# Antibody design against the ubiquitin-like domain of DSK2b

The target is the ubiquitin-like domain of Arabidopsis thaliana DSK2b: VAVNIRCSNGTKFSVKTSLDSTVESFKELVAQSSDVPANQQRLIYKGRILKDDQTLLSYGLQADHTIHMVRGSAPS

The starting antibody Fv, numbered sequentially along each chain, is: VH: QVQLVQSGAEVKKPGSSVKVSCRASGGSLSDNLLSWVRQAPGQGLEWMGGIVPAIGYAHYAQKFQGRVTITADASTSTAYMELSSLRSEDTAVYYCARQRDFKPGGYGYISYGFAYWGQGTLVTVSS VL: AIRMTQSPSSVSASVGDRVTITCRASQSISSYLAWYQQKPGKAPKLLIYSASSLQSGVPSRFSGSGSGTDFTLTISSLQPEDFATYYCQQDDDLPYTFGPGTKVDIK

In silico complex, binder last:
């Protein structure tokens, strides 16, 4: 399914993914379409931070919905 | 149980600013969106904006863009809403509200409704 | 922004009556719809989330239904404590928006 990403800098793009993918795997897909590496991505859906070890489906994500992205610090 | 406790009522002159606080007691500010909702006398509810406190992400309704700033301080478990360039039509009760506690693993139509509300803060703008 | 409407704007009813309030969204919001009760001088209280799920502690005489654009709140047998204003709210997309409210008054 297609999922929309809205970045804090105003950039928008779409990512095709499976909803049973983990947030961690999804961040790698998002990194292919953005200048934000997966380990610096902070993803927000309906006001909740998406945690790496959960699936997109576990947050109730649906096709064509928007995930907001904020760039965070890379883990050291 | 989480309780949201807001700062007290304020009387303001047009052109000034107001900053209302909302403290989470019995817990911390969560990863969940904390929102500000206002209600003018005799009127309905109006969502102004919200913040995800853990990362400082804020989103504002277009009507308030440029006049409202929403912030959070995790060390005091307190969120703030500041509204500038006040006018008489900004007279309202201002509420903070937080989404239901969320447990991942549900099915596709998970709603996040506001389960926790502060007591409200009356802001009166008059000359 | 997603516009929400409610009907009726007010209703006069007696204790024991069945009361139905409708809410309509300007575009599909799937089931991302909440209902709130508000009494004068008090903060709103969440009744229904996910269009049809009853919030903990809310009496079973309250029920919600609908999906897409059309939603209904039903009070199966109105009680004295149910005279209040009821708001729907979409939480499908930011900015979140509320309906204008429906006042339920004693007849």
């Amino acid at each position: 399914v297609a999922v929309n990403i809205r970045c804090s800098n105003g950039t928008k793009f779409s990512v095709k993914t499976s909803l049973d993918s983990t947030v961690e795997s999804f961040k790698e897909l998002v990194a292919q379409s953005s200048d934000v590496p997966a380990n610096q991505q902070r993803l927000i859906y309906k006001g909740r931070i998406l945690k790496d070890d959960q699936t997109l489906l576990s947050y109730g994500l649906q096709a064509d919905h928007t995930i907001h992205m904020v760039r965070g610090s890379a883990p050291s | 149980q989480v309780q949201l406790v807001q700062s007290g009522a304020e009387v303001k002159k047009p052109g000034s600013s107001v900053k209302v606080s909302c403290r989470a007691s019995g817990g911390s500010l969560s990863d969940n969106l904390l929102s500000w909702v206002r209600q003018a006398p005799g009127q309905g509810l109006e969502w102004m904006g919200g913040i995800v406190p853990a990362i400082g992400y804020a989103h504002y309704a277009q009507k308030f863009q440029g006049r409202v700033t929403i912030t959070a301080d995790a060390s005091t478990s307190t969120a703030y809403m500041e509204l500038s360039s006040l006018r008489s039509e900004d007279t309202a009760v201002y509420y903070c509200a937080r989404q239901r506690d969320f447990k991942p693993g549900g099915y596709g139509y998970i709603s996040y409704g506001f389960a926790y509300w502060g007591q409200g803060t009356l802001v009166t703008v008059s000359s | 922004a997603i516009r929400m409407t409610q009907s009726p704007s007010s209703v006069s009813a007696s204790v024991g009556d069945r009361v139905t309030i409708t809410c309509r969204a300007s575009q599909s919001i799937s089931s991302y719809l909440a209902w709130y009760q508000q009494k004068p001088g008090k903060a709103p209280k969440l009744l229904i989330y996910s269009a049809s799920s009853l919030q903990s502690g809310v009496p079973s005489r309250f029920s919600g239904s609908g999906s897409g654009t059309d939603f209904t709140l039903t009070i199966s047998s109105l009680q004295p404590e149910d005279f209040a204003t009821y708001y729907c709210q979409q939480d499908d997309d930011l900015p979140y928006t509320f309906g204008p409210g429906t006042k339920v008054d004693i007849k």

All structures and binding effects described here are predicted by computation, not measured.

## CDR-H3 and its neighboring loops

The binder with heavy-chain F102M/Y109V is predicted to match the parent sequence, initially the starting Fv. In CDR-H3, M102 lies against target R48 and Y59 as phenylalanine does, suggesting that a flexible nonpolar chain can serve here. V109 gives up only a marginal contact with target Q62. Neither replacement is retained.

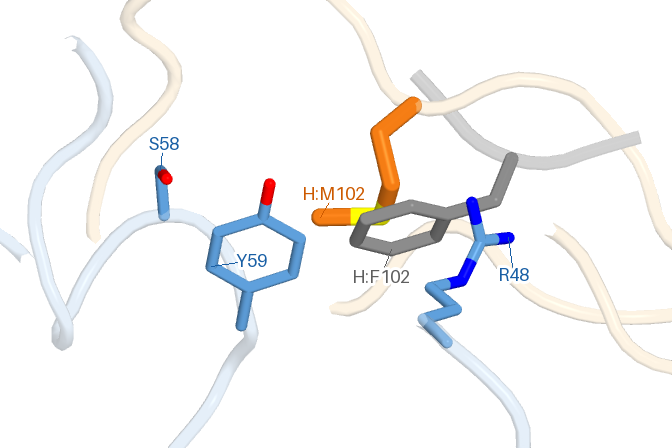
Heavy-chain F102M beside target R48, S58 and Y59, with the old side chain gray, the new one orange and target residues blue. In every panel, a dashed line is a polar contact in that particular model; the discussion ignores those that don't recur across predictions.

Variant heavy-chain Y112L/light-chain Y32L behaves in the model as a binder equivalent to the parent sequence, which stays. Heavy-chain L112 still meets target R48 but loses the packing on K46 and the hydrogen bond to the Y59 backbone. Light-chain L32, in CDR-L1, leaves target H65 and only grazes K46. The contacts do not explain why these losses are tolerated.

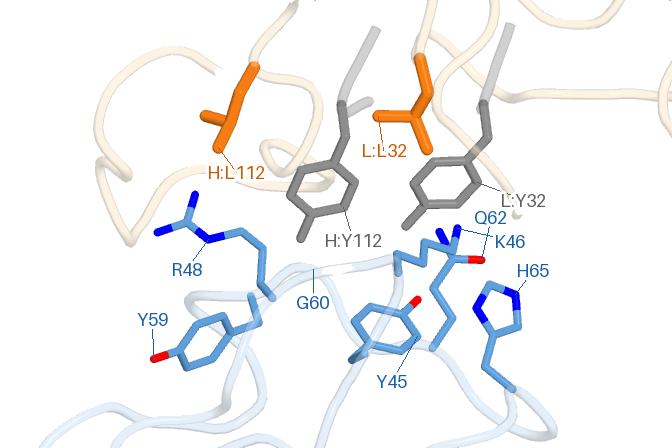
Light-chain Y32L and heavy-chain Y112L near target K46, R48, Y59 and H65.

Following heavy-chain I55Q/I110L, the binder is predicted to bind more weakly, and the pair is dropped. No reliable binding mode emerges. In the parent sequence, I55 of CDR-H2 covers target I44 and I49, whereas I110 merely brushes target S58, Y59 and G60. A polar amide against two isoleucines is a plausible cause, though neither replacement is tested alone.

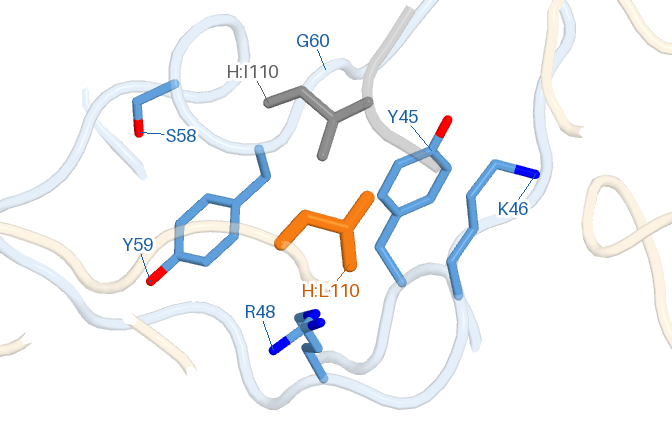
Heavy-chain I110L, superimposed on the parent pose, near target S58, Y59 and G60.

With light-chain Y32T/Y96M in place, the binder is expected to match the parent sequence, which is kept. The short T32 loses the ring's contacts with target K46 and H65, and M96 in CDR-L3 loses faint ones with K46 and G47. Light-chain Y32 again appears dispensable in this background.

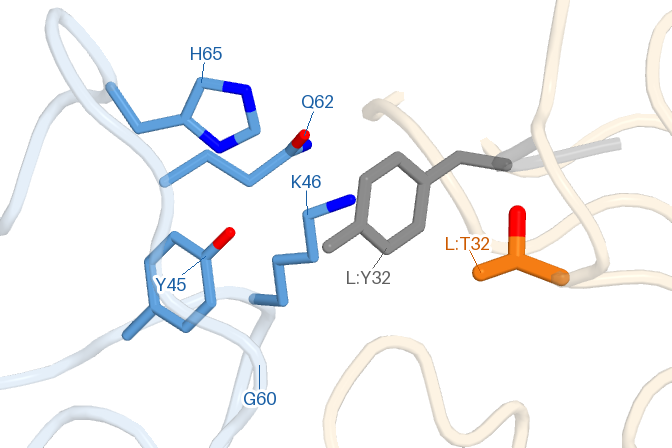
Light-chain Y32T near target K46, Q62 and H65.

## The target's I44 face and K46–I49 loop

The binder with heavy-chain I55V/Y57F is predicted to outbind the parent sequence and takes its place. V55 keeps target I44 and I49 and adds R42, while F57 keeps I44 and V70 and adds H68. A smaller branched residue and a ring without a hydroxyl may fit this largely nonpolar strand surface more closely.

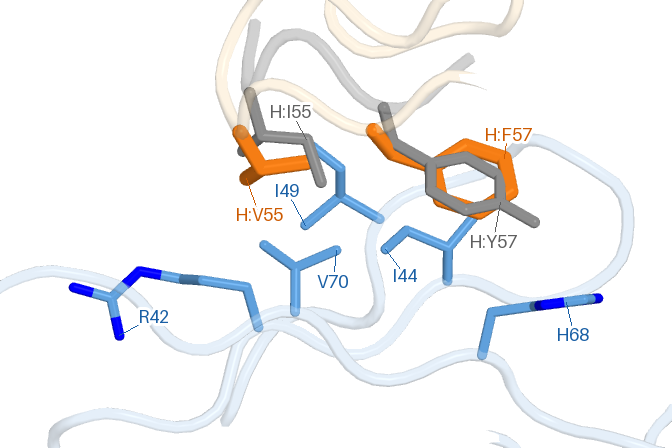
Heavy-chain I55V/Y57F against target R42, I44, I49, H68 and V70.

Variant heavy-chain L33M/light-chain Y96W behaves computationally as an improved binder and becomes the parent sequence. Heavy-chain M33, in CDR-H1, preserves both the packing and the backbone-to-backbone hydrogen bond with target G47. Light-chain W96 turns a glancing contact into packing on target K46, and light-chain D92 gains a hydrogen bond to target H65. The broad indole may suit the lysine's hydrocarbon stem, but its share of the gain is unresolved.

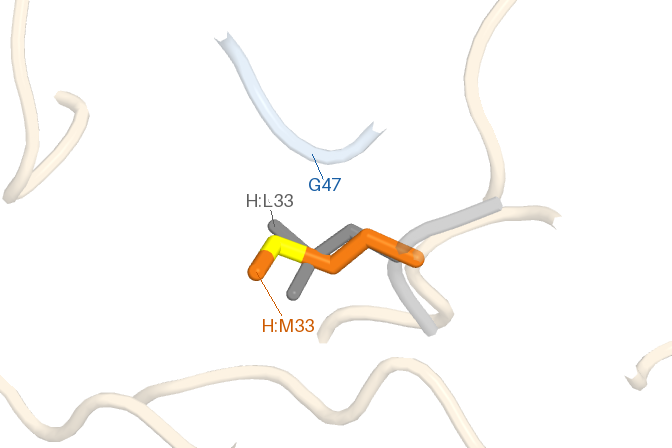
Heavy-chain L33M beside target G47.

Following heavy-chain N32D/R100Y, the binder is predicted to bind about as strongly as before, so neither is adopted. Where N32 only skims target G47, D32 packs and forms a salt bridge with R48 and hydrogen-bonds to the I49 backbone. Y100 retains its own backbone's bond to target R48. Heavy-chain V55 loses target I49, which may offset the new polar contacts.

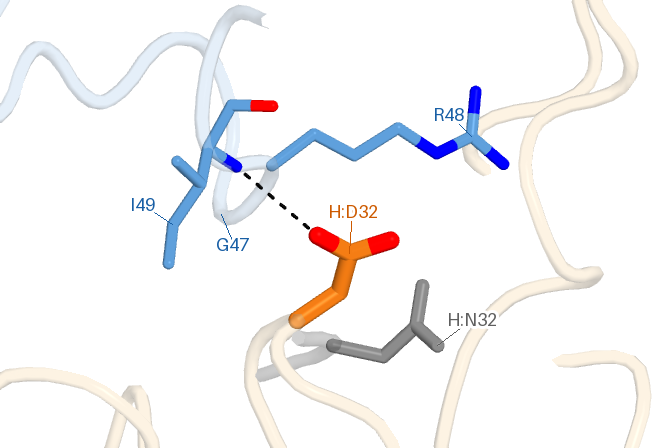
Heavy-chain N32D near target G47, R48 and I49.

With heavy-chain V55W/F57H in place, the binder is predicted to underperform the parent sequence by a wide margin and is discarded. The model finds no dependable pose to succeed the packing across target R42, I44, I49, H68 and V70. Tryptophan may be too bulky for the valine's space, and histidine too polar for the phenylalanine's.

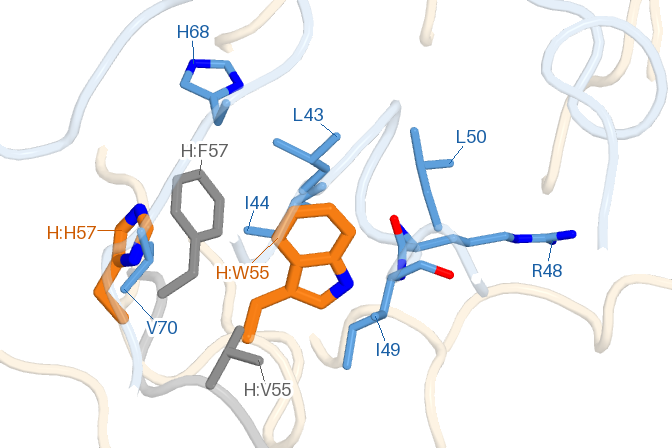
Heavy-chain V55W/F57H, superimposed on the parent pose, near target I44, I49, H68 and V70.

The binder with heavy-chain F57Y/D101P is predicted to underperform the parent sequence, which stands. Y57 keeps the ring contacts and adds a hydrogen bond to target H68, but heavy-chain V55 loses target I49. P101, like the aspartate, scarcely reaches target R48. Proline could strain CDR-H3, so the loss cannot be assigned to tyrosine alone.

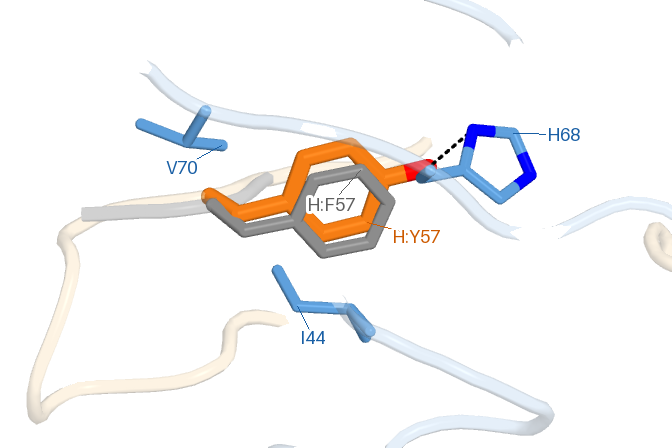
Heavy-chain F57Y against target I44, H68 and V70.

## Contacts across both chains

Variant heavy-chain F57T/F102L behaves in the model as a severely compromised binder and is rejected. T57 retains target I44 and V70 but loses H68, while L102 retains target R48 but loses S58 and Y59. The binder shifts, breaking light-chain contacts with target Q62 and H65. Shrinking both rings at once probably removes supports that set its orientation.

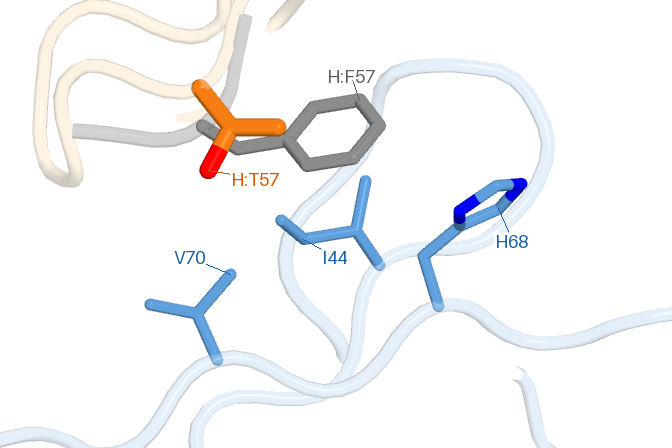
Heavy-chain F57T near target I44, H68 and V70.

Following heavy-chain P104S/Y112Q, the binder is expected to bind more weakly, and the parent sequence remains. S104 loses target Q54, and Q112 loses the packing on target K46 and R48 and the bond to the Y59 backbone. Since leucine at 112 is tolerated earlier, nonpolar contact with R48 may matter more than that bond. Removing the proline may also loosen the loop.

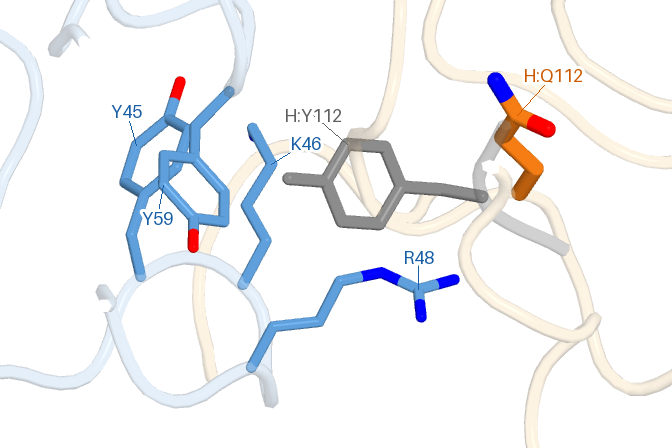
Heavy-chain Y112Q near target Y45, K46, R48 and Y59.

With heavy-chain D31R/light-chain D91Q in place, the binder is predicted to underperform the parent sequence and is set aside. Heavy-chain D31 packs on target I49 and forms a salt bridge with K51, whereas R31 loses both and brings a positive charge near that lysine. Light-chain Q91 keeps its backbone bond to target K46. Repulsion is the likeliest explanation, although both replacements remove an acid from beside a basic surface.

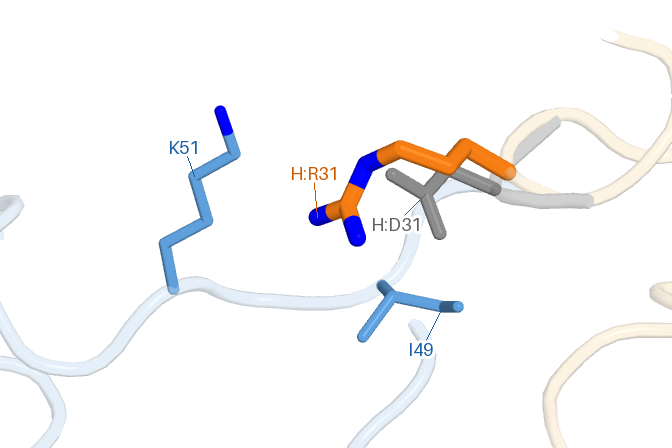
Heavy-chain D31R near target I49 and K51.

The binder with heavy-chain S30W/F57L is predicted to bind less well than the parent sequence and is not kept. W30 finds no stable partner, where serine lightly touches target I49. L57 still reaches target I44, H68 and V70, but heavy-chain V55 trades I49 for V70, and light-chain Y32 loses target K46 and H65. Leucine may seat the binder differently from a flat ring.

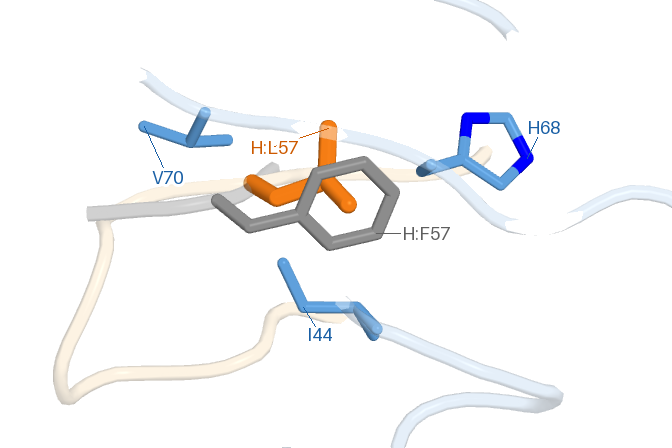
Heavy-chain F57L against target I44, H68 and V70.

Variant heavy-chain F57Y/S111Y is modelled as a compromised binder, leaving the parent sequence unchanged. Y57 again hydrogen-bonds to target H68, and position 111 goes from slight contact with target R48 to a bond through its own backbone. These added contacts do not explain the decline. Two unfavorable pairs containing F57Y suggest, without proving, that the hydroxyl is a liability.

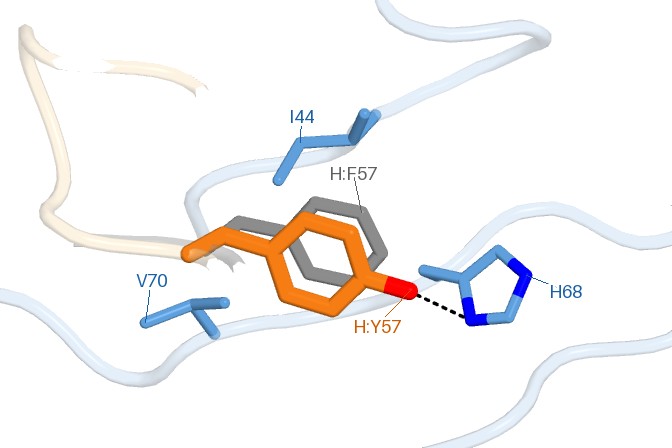
Heavy-chain F57Y beside target I44, H68 and V70.

Following heavy-chain R100E/light-chain Y32F, the binder is predicted to bind more strongly, and both replacements are carried forward. Heavy-chain E100 keeps its backbone bond to target R48. Light-chain F32 keeps the packing on target K46, Q62 and H65, giving up a hydrogen bond to the G60 backbone. Reversing the charge near target R48 may improve the electrostatics, although E100 forms no salt bridge and its effect is not isolated.

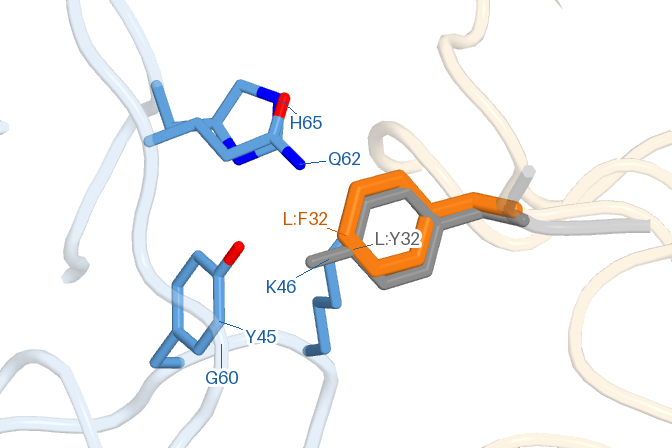
Light-chain Y32F near target K46, G60, Q62 and H65.

## The whole interface

The best design carries heavy-chain L33M/I55V/Y57F/R100E and light-chain Y32F/Y96W. It is predicted to bind far better than the starting Fv, with moderate confidence in the modelled interface.

Its sequence is: VH: QVQLVQSGAEVKKPGSSVKVSCRASGGSLSDNMLSWVRQAPGQGLEWMGGIVPAVGFAHYAQKFQGRVTITADASTSTAYMELSSLRSEDTAVYYCARQEDFKPGGYGYISYGFAYWGQGTLVTVSS VL: AIRMTQSPSSVSASVGDRVTITCRASQSISSFLAWYQQKPGKAPKLLIYSASSLQSGVPSRFSGSGSGTDFTLTISSLQPEDFATYYCQQDDDLPWTFGPGTKVDIK

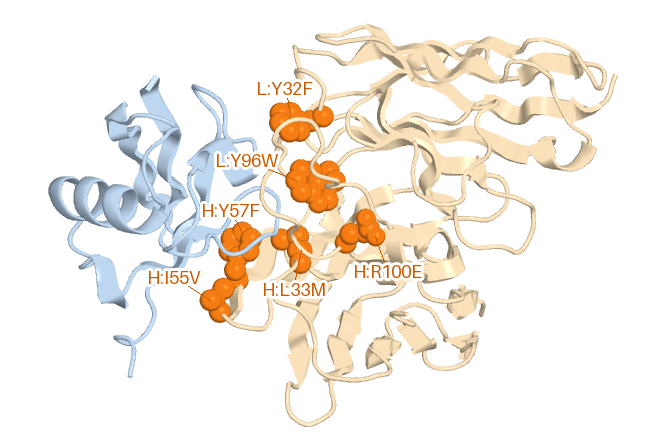
The final complex, with the target pale blue, the binder pale orange and side chains that differ from the start as orange spheres.

The predictions favor nonpolar coverage of the target's I44, I49, H68 and V70, supplied by a compact valine at heavy-chain 55 and phenylalanine at 57. Around target R48 and Y59, they favor substantial hydrophobic side chains at heavy-chain 102 and 112, where phenylalanine and tyrosine persist and methionine and leucine, respectively, are tolerated.

The target's K46–R48 stretch is held by hydrogen bonds involving the backbones of heavy-chain 33, 100 and 111 and light-chain 91 and 92, with light-chain W96 and F32 packed on K46. The preferred charges complement this basic surface: heavy-chain D31 at target K51, light-chain D92 at K46 and, more tentatively, heavy-chain E100 near R48.

Because every replacement is tested in a pair, individual preferences remain inferences. The predictions argue against polar or bulky residues at heavy-chain 55, departures from phenylalanine at 57, a positive charge facing target K51, and loss of CDR-H3 packing on R48. Extra hydrogen bonds alone do not ensure stronger predicted binding.